User: My target is a DUF4358 domain-containing protein from Turicibacter: MKKIKLLMMTLLITVLAVGCSKGSEQGGETGETSPKQIITKIQETLSKAYDMPLEDGVLSGYFLTDMTNEEEMLMYEGIFNSEDIKSGYILQPMMNVKSELIIVAEAKDAESTENIKASYEKVLSDQDEMWSRYLPDQYELVKANKIQTQGNYVLYVTSEQVEEIVKVFEEQVK
My starting nanobody is: QVQLVESGGGLVQAEGSLRLSCLVSGDTSNWFWIGWYRQAPGKQREFVARINVIDFTKYADSVRGRFTISKDNSKKTLYLQMGSLQPEDTAVYYCRLDSAKGYWGQGTQVTVSS

Structure prediction before any mutation:
Amino acid sequence: MKKIKLLMMTLLITVLAVGCSKGSEQGGETGETSPKQIITKIQETLSKAYDMPLEDGVLSGYFLTDMTNEEEMLMYEGIFNSEDIKSGYILQPMMNVKSELIIVAEAKDAESTENIKASYEKVLSDQDEMWSRYLPDQYELVKANKIQTQGNYVLYVTSEQVEEIVKVFEEQVK
Amino acid sequence: QVQLVESGGGLVQAEGSLRLSCLVSGDTSNWFWIGWYRQAPGKQREFVARINVIDFTKYADSVRGRFTISKDNSKKTLYLQMGSLQPEDTAVYYCRLDSAKGYWGQGTQVTVSS
């Protein structure tokens, strides 16, 4: 009888430890805006829309790139200048037949903001060239892209959820 | 799990040619781009060329017109044909599945003598 109570206490501790594996999915809303907080809210929006979970802070089936990580950004060489970026993230599906691409960056200053906008136009140009020759339905998403600037924050979005993602961005960067 | 093994490096005289190979094993179904990078002594690793699943290619400006990237899916092999080699092309060359996580080979040394 008393051994069962001890076993239940052990299970409670284990569940709490697993459920609180850190604020990878819970943290960030403490009154300061950041690209990490914005991309987390965007991922939560997509998680709900697509019925897909977040795992270790990343939407299942997606790559999340830290724009300040030199190695992760190797494939974007010649597109972004690391000196422009205070912080930022790129979210894209792992599947090589989806054109979805979301970029949230905080520029270091107003000049860097304009440089990041120019980098997003290069990204868009590359996506336009590739998807126009690949999959027509995915190319329609690329044509419906949005680029938004608010202060030193710059959003690029190609997604079926473009309007909801723009709304999240605008709400986070007041 | 993905593994990348480079081969074909060596010593070559300026204006010479080499062909590098990269044997890819494991599951690549979720990867879109594969490419070559290089690291010269005392420098940071830099992009050389990449190719995607539908054969779109991109090249660094320093190698455009001299290097050709290609792949043979049946042999699971990526190639870099290097022509008009110069001493500045001396580096360790790395094959990489281009993604945020990225998988790297161990590299192959190319040395171009003047």
How does it sit?

Reply: Every structure and binding outcome here is computed, not measured. Numbering runs sequentially along each chain.

Binder F32, I54 and F56 cover a helical target patch around M130 and Y134, while binder K58 forms a salt bridge with target D126. Binder Y37, R50, D98 and W104 gather around target L74 and M75, and binder W31, S99 and A100 meet target F63.

User: In the first trial, does W31V with F56Y weaken binding?

Reply: W31 rests on target F63, and F56 on target E129 and M130. Yes, predicted binding weakens greatly. No reliable pose emerges, so neither the smaller valine nor the added hydroxyl can be singled out. The start remains the template, meaning the best design so far.

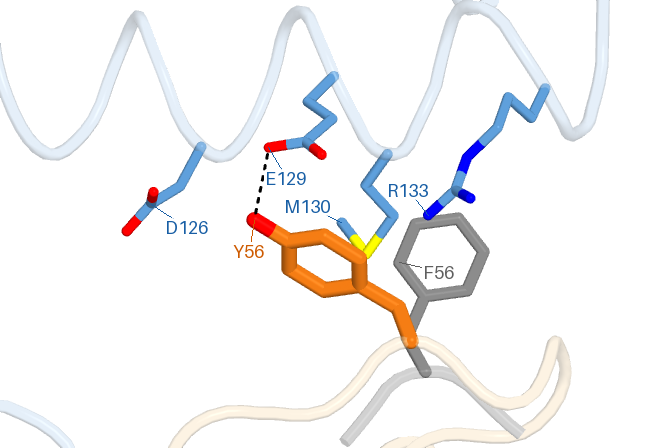
F56Y near target D126, E129, M130 and R133, with the old side chain gray, the new one orange and target residues blue. Throughout, dashed lines are the polar contacts of just the one model drawn; the discussion ignores those that don't recur across predictions.

User: Might N52T with I54V make this a weaker binder?

Reply: N52 grazes target M130, and I54 lies against target M130 and Y134. Yes, a weaker binder is predicted. Its placement is uncertain, so contacts cannot say why.

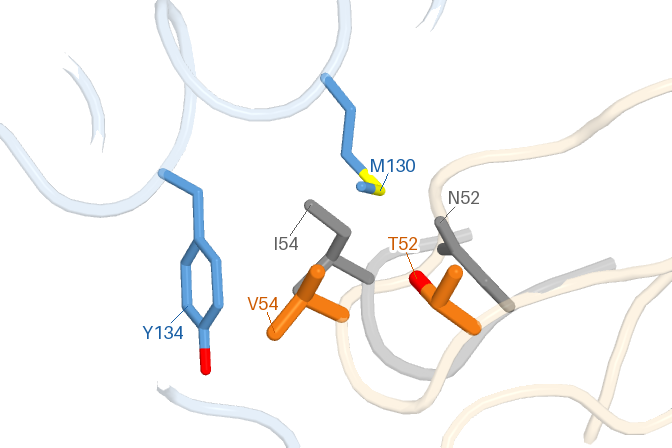
N52T and I54V beside target M130 and Y134.

User: How would you describe the impact of S29I with N52Q?

Reply: S29 only brushes target N96, as N52 does target M130. The predicted impact is negative. Without a dependable pose, crowding by the larger side chains is only a guess.

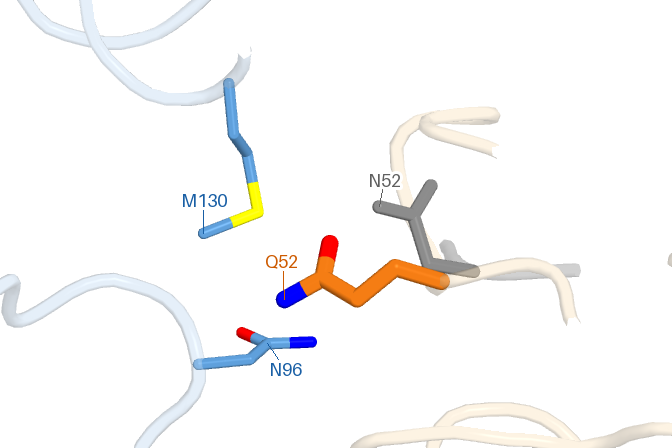
N52Q beside target N96 and M130.

User: Following S29N and A100L, how does the binder compare with the template?

Reply: S29 skims target N96, and A100 touches target F63 and T65. It is predicted to bind comparably, so the template stays.

Neither new residue holds a steady contact, and the pose shifts. Binder Q44 gains a hydrogen bond to target E70, and binder R45 a salt bridge to target E71. However, binder N30 leaves target M94, and binder E46 nears the similarly charged target E77. These changes may cancel out.

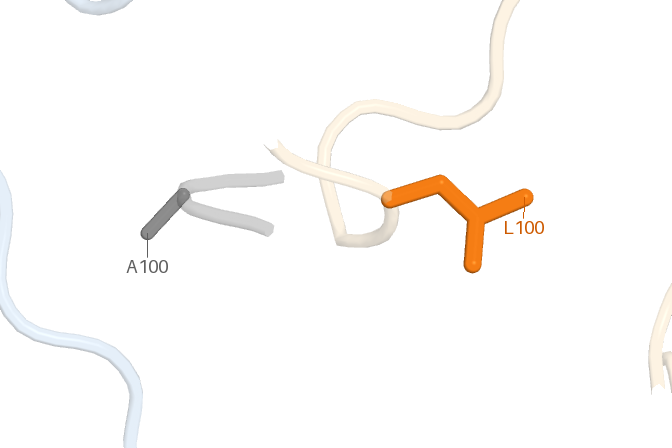
A100L, with the old binder laid onto the new pose.

User: After N30S, V53L and I54V, does it bind more or less avidly?

Reply: N30 contacts target M94, V53 grazes target N96, and I54 meets target M130 and Y134. Less avidly, the prediction suggests. No trustworthy pose is available to separate the replacements.

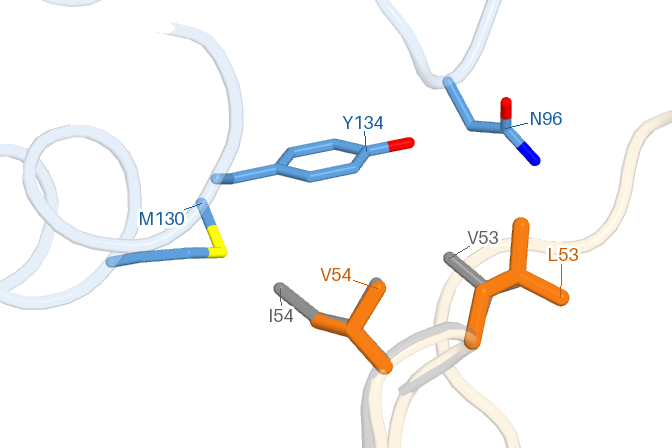
V53L and I54V near target N96, M130 and Y134, with the variant laid onto the template's pose.

User: Does R96Y with D98L weaken binding?

Reply: Binder R96 hydrogen-bonds to the backbone of target E71, and D98 touches target M75. Yes, it is predicted to. The new arrangement is unresolved, though losing arginine's hydrogen bond could contribute.

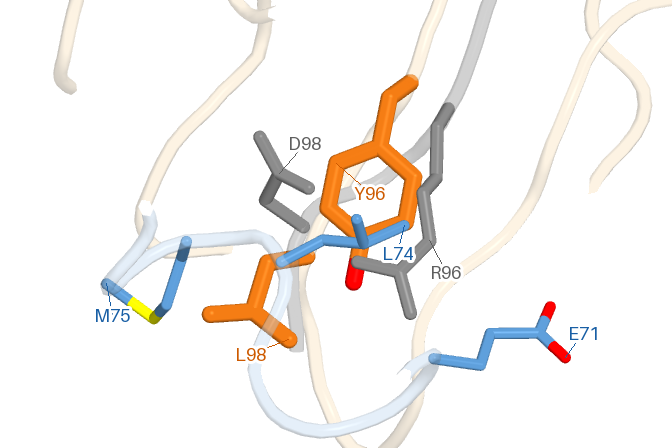
R96Y and D98L beside target E71, L74 and M75.

User: Could you tell me whether F32M with V53N makes a weaker binder?

Reply: F32 nestles against target N96, M130 and Y134, while V53 just reaches target N96. Yes, the computed binding is weaker. No clear pose results, but this largely hydrophobic patch may suit a rigid ring and a nonpolar neighbour better.

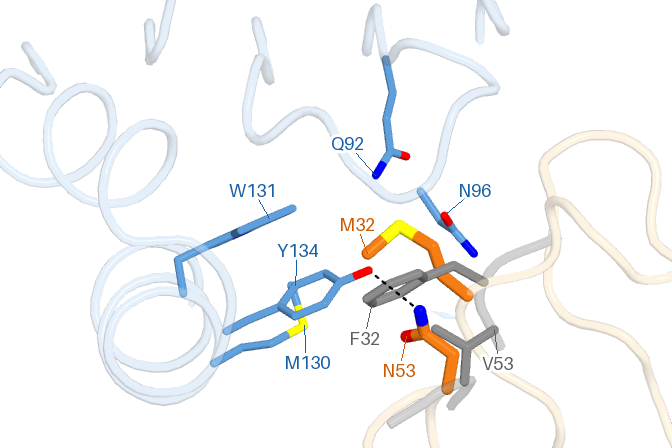
F32M and V53N among target Q92, N96, M130, W131 and Y134.

User: What impact does R50L with K58R have?

Reply: R50 lies on target M75 and hydrogen-bonds to the backbone of target L74 and M75, while K58 pairs with target D126. The predicted impact is positive, and both replacements enter the template.

L50 still covers target M75. R58 trades the salt bridge for hydrogen bonds to the backbone of target M75 and E77, and leans on target I79. Plausibly, leucine suits the methionine while arginine's branched hydrogen-bonding tip takes over holding this loop. The gain comes despite binder N30 leaving target M94 and binder E46 nearing target E77.

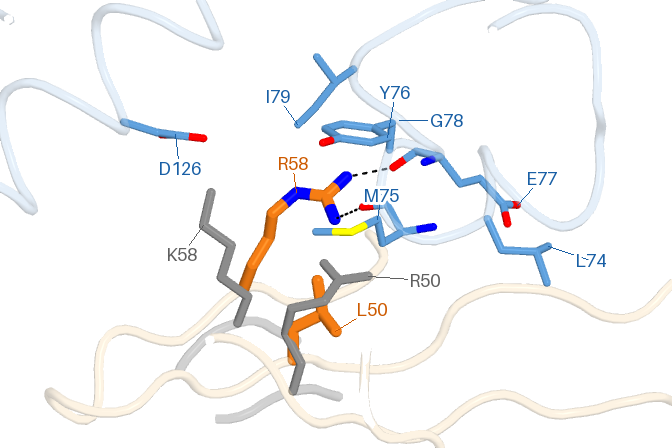
R50L and K58R near target L74, M75, E77, I79 and D126.

User: Following W33F, V53I and K101H, how does it compare with the template?

Reply: W33 touches target M75, V53 brushes target N96 and Y134, and K101 has no stable partner. It is predicted to bind better, and all three carry forward.

F33 spans target M75 and M130, and I53 sits more fully against target N96 and Y134, although binder F32 loses target Y134. H101 remains unengaged. A closer hydrophobic fit may explain the gain, but no replacement is tested alone.

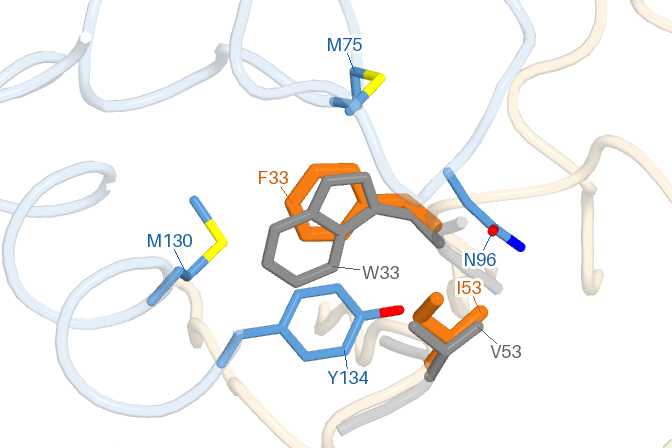
W33F and V53I beside target M75, N96, M130 and Y134.

User: After I54V and D98M, is binding more or less avid?

Reply: I54 covers target M130 and Y134, and D98 meets target M75. Far less avid, by prediction. V54 retains only target Y134, and M98 finds no lasting contact. Binder L50, I53 and W104 also lose packing, which may outweigh new contacts from binder N30 and F32 around target M94.

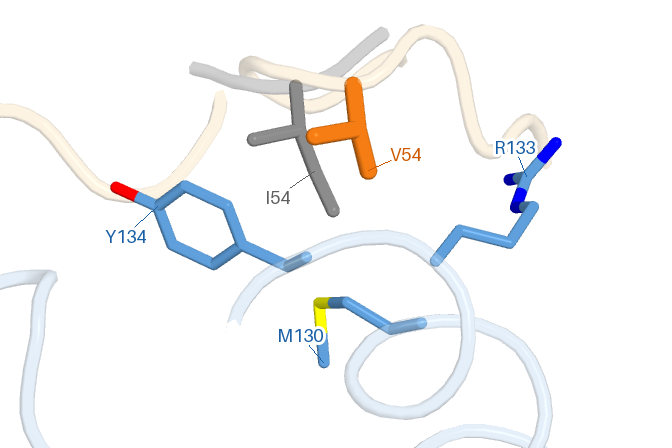
I54V beside target M130, R133 and Y134.

User: Do F32I, F33L and A100P weaken binding?

Reply: F32 touches target N96, F33 bridges target M75 and M130, and A100 skims target F63. Yes, predicted binding falls sharply. There is no reliable pose, but removing both rings or constraining the backbone with proline could be responsible.

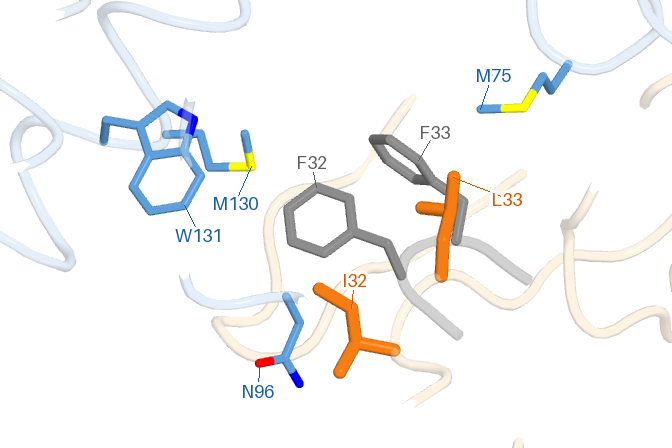
F32I and F33L near target M75, N96, M130 and W131.

User: I wonder whether F32R with D98Y makes a weaker binder.

Reply: F32 rests on target N96, and D98 on target M75. Yes, a much weaker one is predicted. Yet R32 contacts target Q92 and N96 and hydrogen-bonds to the backbone of target P93 and M95, while Y98 keeps target M75. Binder W104 loses its packing against target E71. The contacts hardly explain the drop, though burying arginine's charge may be costly.

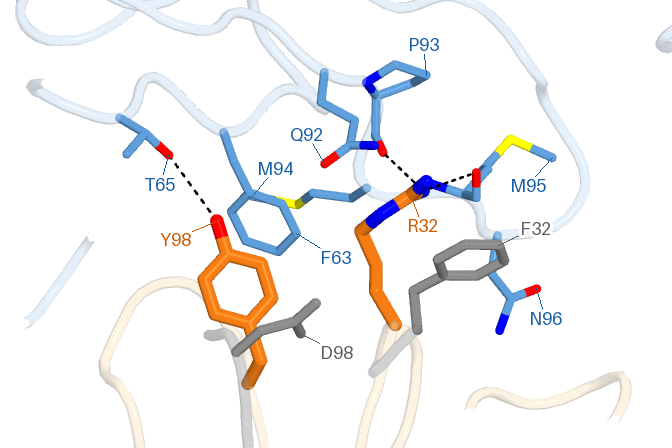
F32R and D98Y near target F63, T65 and Q92 through N96.

User: How would you describe the impact of L50R with R58K?

Reply: L50 covers target M75, while R58 holds target I79 and the backbone of target M75 and E77. Strongly negative, according to the prediction. The pose is uncertain, but this reversal supports the value of L50 and R58 as a pair.

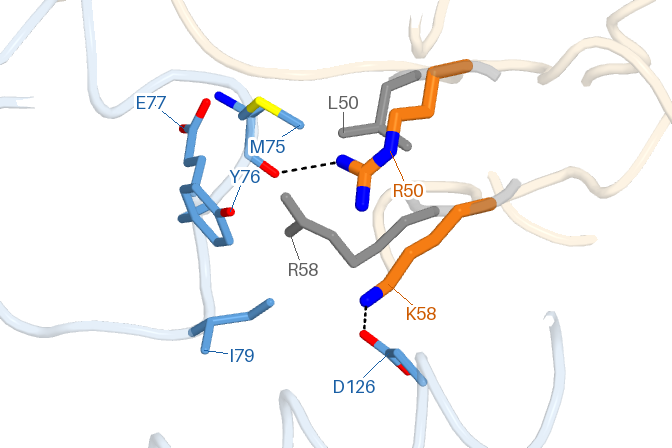
L50R and R58K near target M75, Y76, E77, I79 and D126.

User: Following F32T and F56Y, how does it compare with the template?

Reply: F32 meets target N96, and F56 lies along target D126, E129 and M130. It is predicted to bind far worse. Y56 keeps those contacts and adds a hydrogen bond to target D126, whereas T32 merely grazes target Q92 and M94. Losing the F32 ring is a plausible cause, although both trials containing F56Y fare badly.

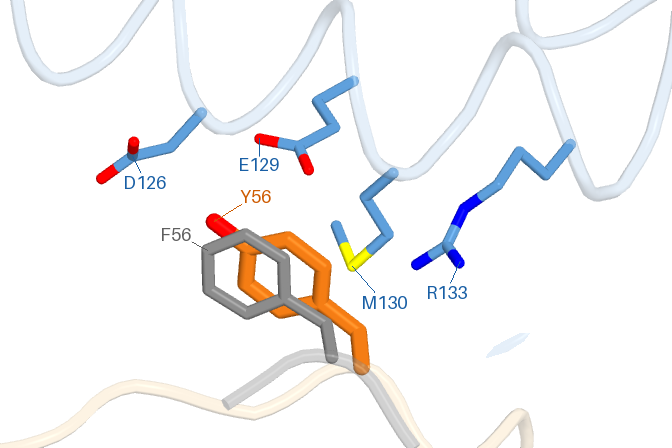
F56Y beside target D126, E129, M130 and R133.

User: After I54V and H101R, does it bind more or less avidly?

Reply: I54 touches target M130 and Y134, and H101 has no consistent contact. More avidly, the prediction suggests, so both are kept.

V54 preserves both contacts, and R101 lies against target F63 and hydrogen-bonds to target T65. Binder F32 regains target Y134 and binder N52 settles on target M130, while binder I53 loses target N96 and binder D98 leaves target M75. Arginine's reach probably helps, since the other trials containing I54V fare worse, but neither replacement is isolated.

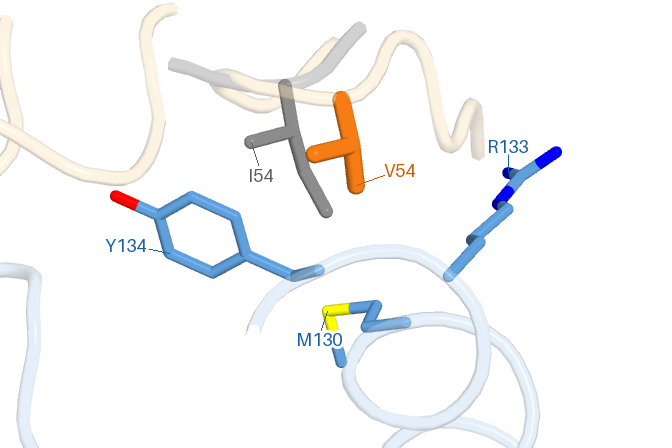
I54V near target M130, R133 and Y134.

User: Which design is best overall?

Reply: The one carrying W33F, R50L, V53I, I54V, K58R and K101R relative to the start. It is predicted to bind far better, with a confidently modelled interface: QVQLVESGGGLVQAEGSLRLSCLVSGDTSNWFFIGWYRQAPGKQREFVALINIVDFTRYADSVRGRFTISKDNSKKTLYLQMGSLQPEDTAVYYCRLDSARGYWGQGTQVTVSS

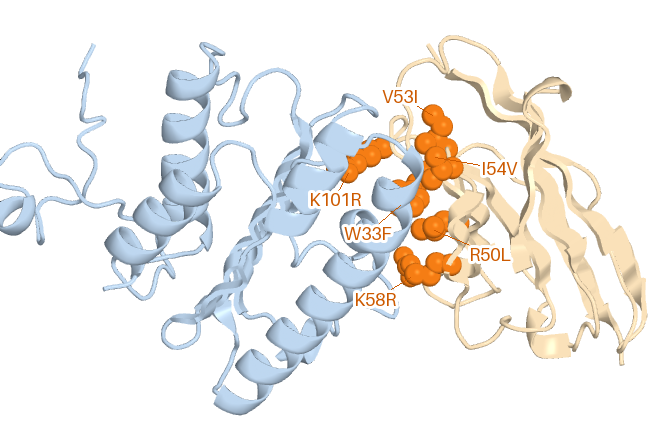
The final complex, with the target pale blue, the binder pale orange and side chains differing from the start as orange spheres.

User: What does this target want from a binder?

Reply: The predictions favor hydrophobic cover over target M75, M130 and Y134, supplied by phenylalanines at binder positions 32, 33 and 56 and aliphatic side chains at 50, 53 and 54. They also favor arginine at binder 58, to hold the target backbone at M75 and E77, and at binder 101, to reach target F63 and T65. The binder's framework residues Y37 and W104 cover target L74.

They disfavor combinations that remove the binder's F32 ring, put tyrosine at 56 or place bulky residues at 98, even when new hydrogen bonds form. Because replacements always come in groups, each single-position preference remains an inference.